# Nanobody mutations at the surface of an Imm33 domain protein

The target was a bacterial immunity protein Imm33 domain-containing protein.

Target sequence: MPKTFFRDASTFRPIAVGYGSCIATDRITVDGAKVGYLYRETPDSPSDSGWRFFAGDESDEYVENPGNFELYDVNTIANYDPLIASCLEASPGSAFLRVDGKFVREKSERPDN

Starting nanobody, numbered sequentially along the chain: QVQLVESGGGMVQPGGSLRLSCAASGYSFRFFAMSWVRRAPGKGPEWVSTILQGGAIKYYADSVKGRFTISRDNAKNTLYLQMNSLKPEDTALYYCARQSAYSHGVSDISYWGQGTQVTVSS

Predicted complex (target, then binder):
């Protein structure tokens, strides 16, 4: 499926170079939405940063369709949303939500309390 | 911290039914494919079923196809396994497992629950 990306790659700057590859939904790169949810899983190859980026408003059907995702350099996503740079040093297992223009760590409670 | 808590196991006779539940917390459940994996006495882990994030795309091991139904309720952060026509060979400890959000049907399993025991005997 051909995609028309929201930003022209010729305009990209070195915001977050050297982190490796990541996965992001088309909501960000095609539709131009800011990142609203991101998490880092264990990298599945030496080039993989483990970062996965979502706008956060994707429907359940949208996120289960692999055609709505692509592999990118982390720096590419940082050009769509430079704020993600504040999260990129977090270890695998970390997740963040955008709340009032800032990323905050996703938190949980144990269900057996 | 990712937590997966299975329940609904028990003892049933051959031909019986059980419904397993898995309560998920500590992550945004809707962004991840989920699986059931079982471990029979003296055996290694056996993949049972996977359901993708939207709940519409489901995969089953041949040994359970037509008898088991996987489902999820993203509003309740809960994964289910309806097990019908149970056989003695279904006896196992059943685990809820989280898979990668970008993978469909094949992925690392990074988080497991403690399991719920299903015993099928007369």
């Amino acid at each position: 499926m051909p995609k028309t990306f929201f930003r022209d790659a010729s305009t990209f700057r070195p915001i977050a170079v050297g982190y490796g590859s990541c996965i992001a939904t088309d909501r960000i790169t095609v539709d131009g939405a800011k990142v609203g949810y991101l998490y880092r899983e264990t990298p599945d190859s030496p080039s993989d940063s483990g970062w996965r980026f979502f706008a956060g408003d994707e429907s359940d059907e949208y996120v289960e369709n692999p055609g709505n995702f692509e592999l990118y350099d982390v720096n590419t996503i940082a050009n769509y949303d430079p704020l993600i740079a504040s999260c990129l040093e977090a270890s695998p297992g970390s997740a963040f939500l955008r709340v009032d223009g800032k990323f905050v760590r996703e938190k949980s409670e144990r269900p057996d309390n | 911290q990712v937590q997966l808590v299975e329940s609904g196991g028990g003892m049933v006779q051959p031909g019986g039914s059980l419904r397993l539940s898995c309560a998920a917390s500590g992550y945004s459940f809707r962004f991840f494919a989920m699986s059931w994996v079982r471990r029979a006495p003296g055996k290694g882990p056996e993949w049972v079923s996977t359901i993708l994030q939207g709940g519409a795309i489901k995969y089953y091991a041949d040994s359970v196809k037509g008898r088991f139904t996987i489902s999820r309720d993203n509003a309740k952060n809960t994964l289910y396994l309806q097990m019908n026509s149970l056989k003695p060979e279904d006896t196992a400890l059943y685990y809820c497992a989280r898979q990668s959000a970008y993978s469909h049907g094949v992925s690392d399993i990074s988080y497991w629950g403690q399991g719920t025991q299903v015993t099928v005997s007369s």

All structures and binding effects here were computed rather than measured, and they may be mistaken.

## Trial 1: S100K

Ser100, in the nanobody's CDR3, hydrogen-bonded to target Glu41. With lysine in its place, the predicted effect was strongly positive, and this variant became the parent for the next trial.

Lys100 lay against Glu41, hydrogen-bonded to the backbone of target Thr42 and formed a salt bridge with target Asp44. Binder Ala101 also gained a backbone hydrogen bond to Glu41. A long, positive side chain probably suited this acidic loop.

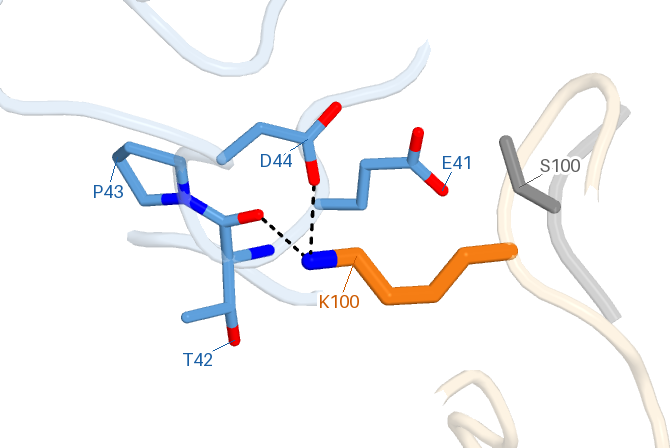
S100K beside target Glu41, Thr42 and Asp44, with the old side chain gray, the new one orange and target residues blue. The close-ups each come from a single predicted structure, whose polar contacts are dashed; some don't hold up in repeat predictions, and the text doesn't count them.

## Trial 2: R30M

Methionine replaced Arg30 in CDR1, which had formed a salt bridge with target Asp60 and a hydrogen bond to the backbone of target Glu58. The variant was a far poorer predicted binder and could not be placed reliably on the target. Methionine is long but uncharged, so it presumably replaced neither interaction.

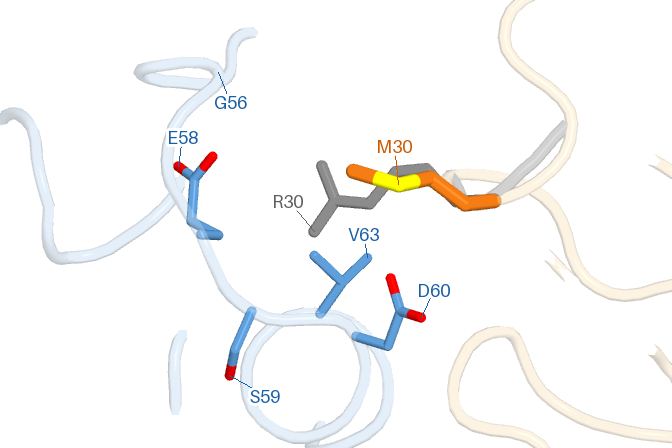
R30M laid onto the parent's pose, near target Glu58 and Asp60.

## Trial 3: Y27E and A101V

This trial changed CDR1 Tyr27, which grazed target Glu106, to glutamate, and CDR3 Ala101, whose backbone bonded to target Glu41, to valine. The predicted effect was strongly negative, and no dependable pose emerged. Charge repulsion near Glu106 or crowding by the branched valine could have been responsible, but neither mutation was tested alone.

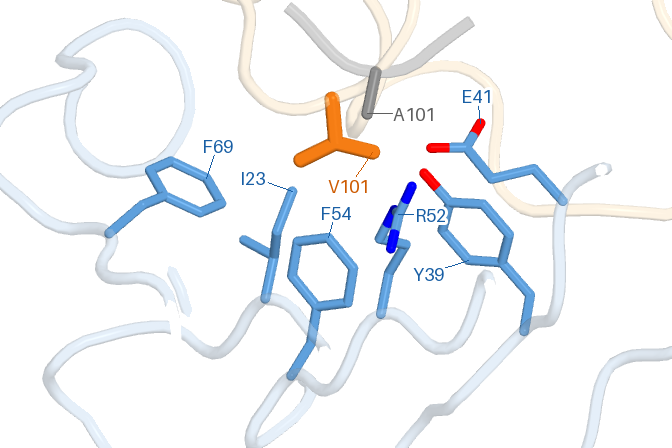
A101V among target Tyr39, Glu41 and Arg52.

## Trial 4: Y27R

Binder Tyr27, at the fringe of target Glu106, next became arginine. The modelled interface deteriorated sharply.

Arg27 rested against target Leu97 and Glu106, bonding to the latter through its backbone. However, the nanobody shifted: its Ser28 lost its hydrogen bonds to Glu106, and its Phe31 lost touch with target Gly56. The new contacts apparently did not repay those losses.

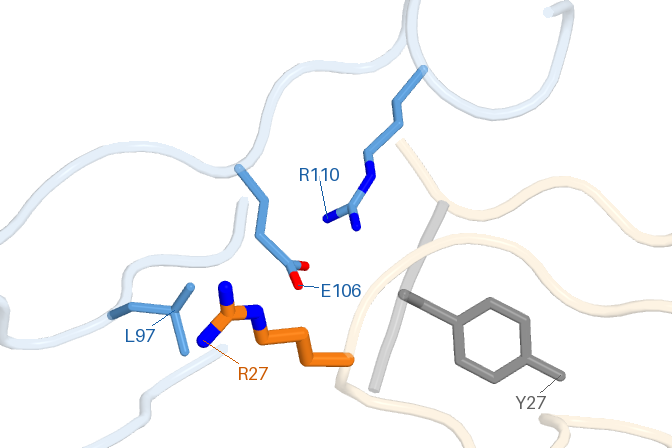
Y27R near target Leu97, Glu106 and Arg110.

## Trial 5: F31D and G54Y

CDR1 Phe31 nestled among target Tyr37, Phe54, Gly56 and Val63, while the backbone of CDR2 Gly54 bonded to target Glu64. Changing them to aspartate and tyrosine, respectively, gave a much poorer predicted binder with no trustworthy pose. A charge in a largely hydrophobic patch was a plausible cause, though the tyrosine's bulk may also have mattered.

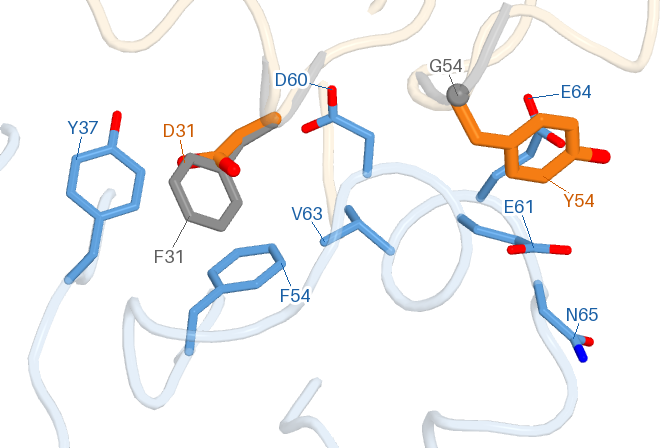
F31D and G54Y laid onto the parent's pose, with target Tyr37, Phe54, Val63 and Glu64.

## Trial 6: I57Y

Ile57 in CDR2 leaned on target Glu64. Swapping it for tyrosine left predicted binding essentially unchanged, and the parent was retained. Tyr57 touched the same glutamate, suggesting that the ring offered nothing extra.

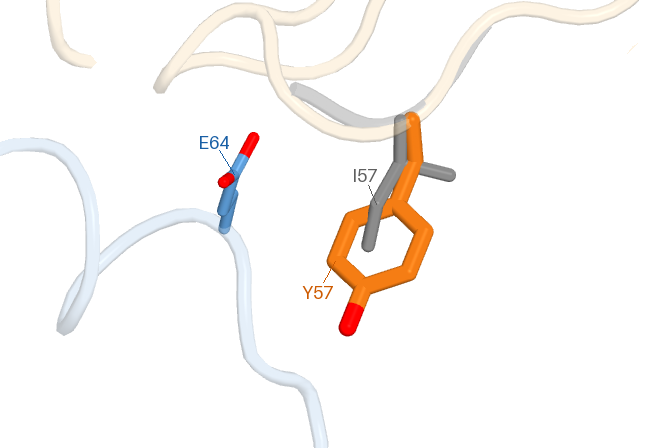
I57Y beside target Glu64.

## Trial 7: R30Q

Glutamine took the place of binder Arg30, the partner of target Glu58 and Asp60. The predicted effect was heavily negative. The nanobody adopted a different pose, with the Gln30 backbone bonded to target Tyr39. Glutamine can donate hydrogen bonds, but the original arrangement probably needed arginine's charge and reach.

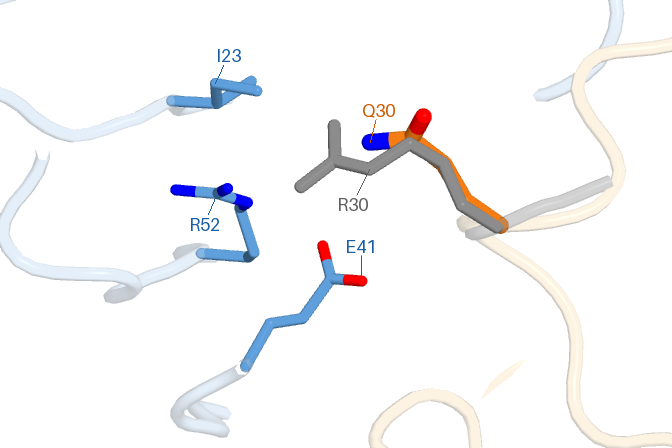
R30Q with the parent laid onto the new pose, near target Ile23, Glu41 and Arg52.

## Trial 8: Y102F

Tyr102 in CDR3 sat against target Ile23 and Phe69, and this mutation removed only its hydroxyl. The modelled interface improved, and Y102F was carried forward. Phe102 kept those contacts and added target Pro66. This nonpolar patch likely preferred a ring without a polar tip.

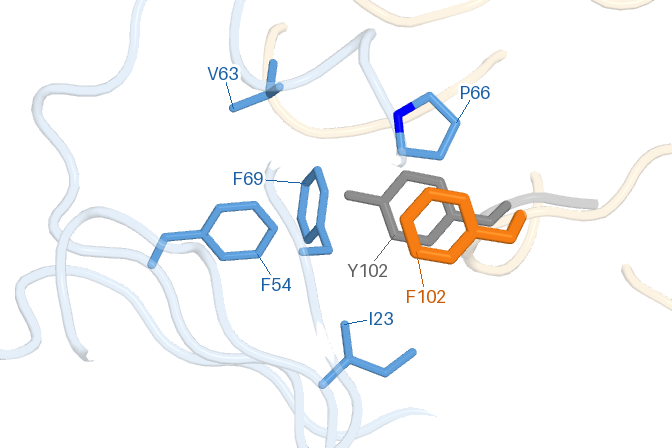
Y102F among target Ile23, Pro66 and Phe69.

## Trial 9: Y27H

Histidine was tried at binder Tyr27, which only brushed target Glu106. The result was a poorer predicted binder. His27 touched Glu106 just as lightly, so the contacts did not explain the drop. Tyrosine may help shape CDR1, which would also fit the other substitutions here.

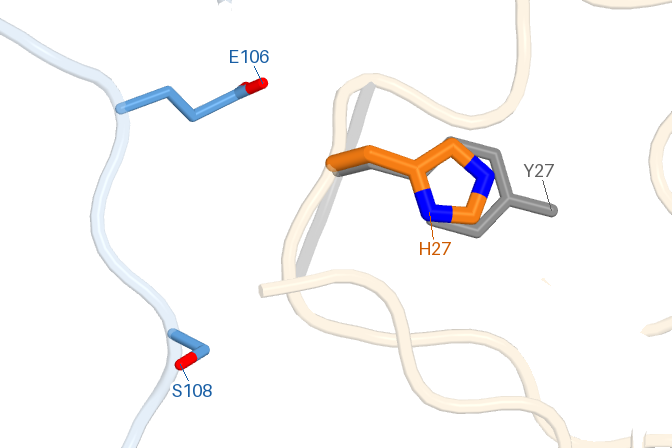
Y27H near target Glu106 and Ser108.

## Trial 10: G54A and Y111R

Alanine replaced binder Gly54, whose backbone bonded to target Glu64, and arginine replaced CDR3 Tyr111, which skimmed target Gly93. Together they had a positive predicted effect, and both entered the parent.

In a shifted pose, Ala54 kept the backbone bond and fitted against target Asp60, Glu61 and Glu64, while Arg111 made no lasting contact. The methyl group may have filled a gap beside this helix, or the added charge may have suited the acidic target. Neither mutation could be credited alone.

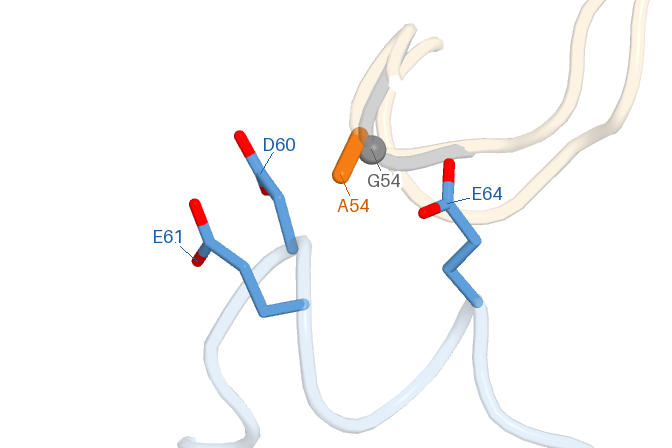
G54A beside target Asp60, Glu61 and Glu64.

## Trial 11: G26Q

Gly26 in CDR1 made glancing contact with target Glu106, Lys107 and Ser108. With glutamine there, the modelled interface deteriorated.

Gln26 found no stable partner, although a shift brought binder Gln3 against target Ser108 and let binder Arg111 bond to the backbone of target Gly93. Those gains did not explain the decline; perhaps the loop needed glycine's flexibility.

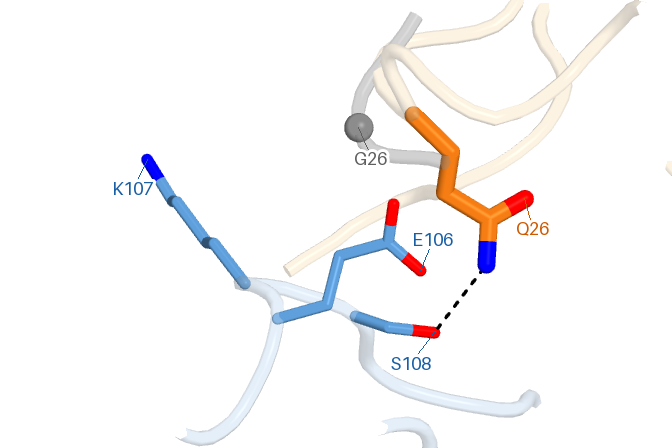
G26Q near target Glu106, Lys107 and Ser108.

## Trial 12: R30G

This mutation removed the side chain linking binder Arg30 to target Glu58 and Asp60. Its predicted effect was negative. The nanobody moved, and the Gly30 backbone bonded to target Tyr39, probably a poor substitute for the salt bridge.

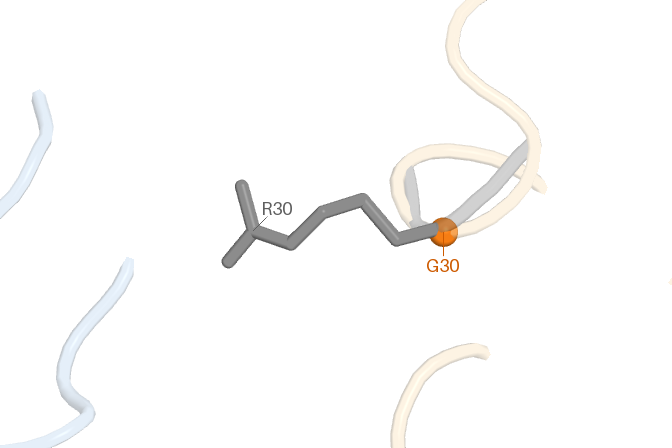
R30G with the parent laid onto the new pose.

## Trial 13: K100W

Binder Lys100, which engaged target Glu41, Thr42 and Asp44, became tryptophan. A far poorer predicted binder resulted, and its placement was uncertain. A bulky, neutral ring cannot form the salt bridge and may have fitted the acidic loop badly.

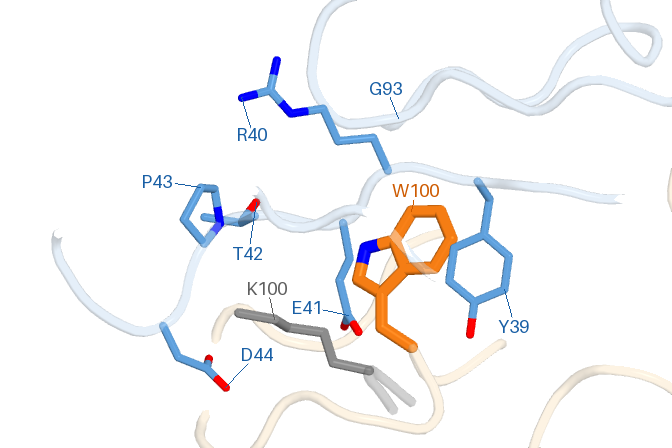
K100W beside target Glu41, Thr42 and Asp44.

## Trial 14: F32I

Phe32 in CDR1 rested on target Tyr39. When it became isoleucine, the modelled interface deteriorated greatly.

Ile32 still touched Tyr39, but the pose shifted, and binder Tyr27 gained contact with target Leu97 and a backbone bond to target Glu106. The contacts alone did not account for the loss. A branched side chain may have failed to reproduce the fit between aromatic rings.

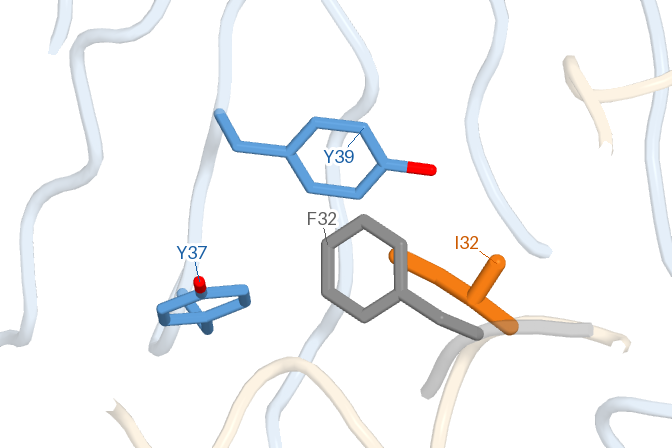
F32I near target Tyr37 and Tyr39.

## Trial 15: D108G

Asp108 in CDR3, which had no persistent contact with the target, was changed to glycine. This made a better predicted binder, which became the parent.

The pose shifted, yet Gly108 had no regular partner either, so direct contacts offered no explanation. Removing a negative charge may have eased repulsion from the acidic target, or glycine may have let CDR3 settle differently.

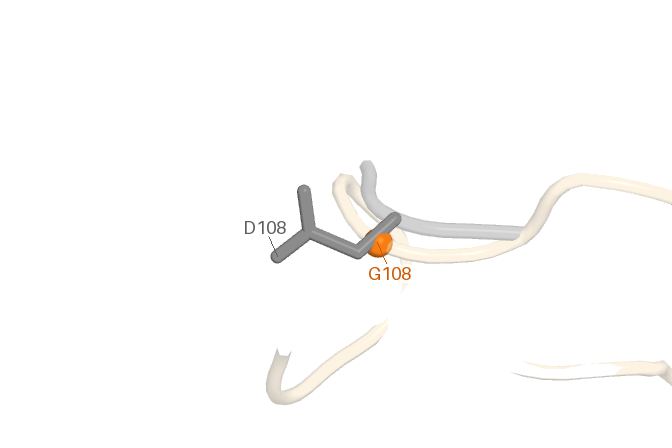
D108G in the nanobody.

## Trial 16: R30N

Asparagine replaced binder Arg30, still paired with target Glu58 and Asp60. The predicted effect was negative. In a different pose, Asn30 touched and hydrogen-bonded to target Glu41, while its backbone bonded to target Tyr39. Like the other neutral replacements, it apparently could not hold CDR1 in place as arginine had.

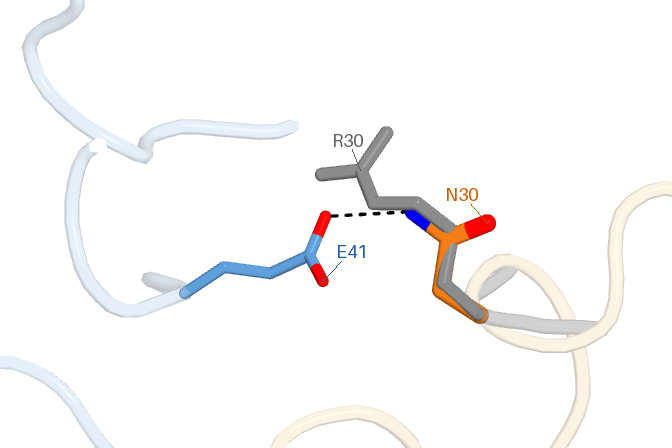
R30N with the parent laid onto the new pose, beside target Glu41.

## What this target wants from a binder

The best design came from trial 15 and carried G54A, S100K, Y102F, D108G and Y111R. It was a far better predicted binder than the start, with a confidently modelled interface.

Final sequence: QVQLVESGGGMVQPGGSLRLSCAASGYSFRFFAMSWVRRAPGKGPEWVSTILQAGAIKYYADSVKGRFTISRDNAKNTLYLQMNSLKPEDTALYYCARQKAFSHGVSGISRWGQGTQVTVSS

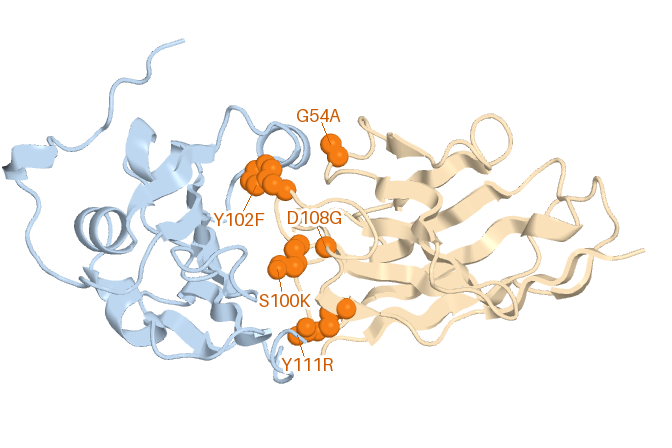
The final complex, with the target pale blue, the binder pale orange and side chains that differ from the start as orange spheres.

The predictions favored long, positive side chains facing the target's acidic residues: binder Arg30 at Asp60 and binder Lys100 at Asp44. They also favored aromatic packing, with binder Phe31 in the target patch around Tyr37, Phe54 and Val63, Phe32 on target Tyr39, and Phe102 against target Ile23, Pro66 and Phe69.

Hydrogen bonds completed the modelled interface. The small CDR2 residues Ala54, Gly55 and Ala56 offered their backbones to target Glu64, while binder Ser28 held target Glu106 and framework Asn74 reached target Asp60.

Elsewhere in the binder, position 57 accepted isoleucine or tyrosine, and glycine was preferred to aspartate at 108. The predictions argued against neutral residues at 30 or 100, against losing the ring at 32, and against replacing Gly26 or Tyr27, even though those residues hardly met the target.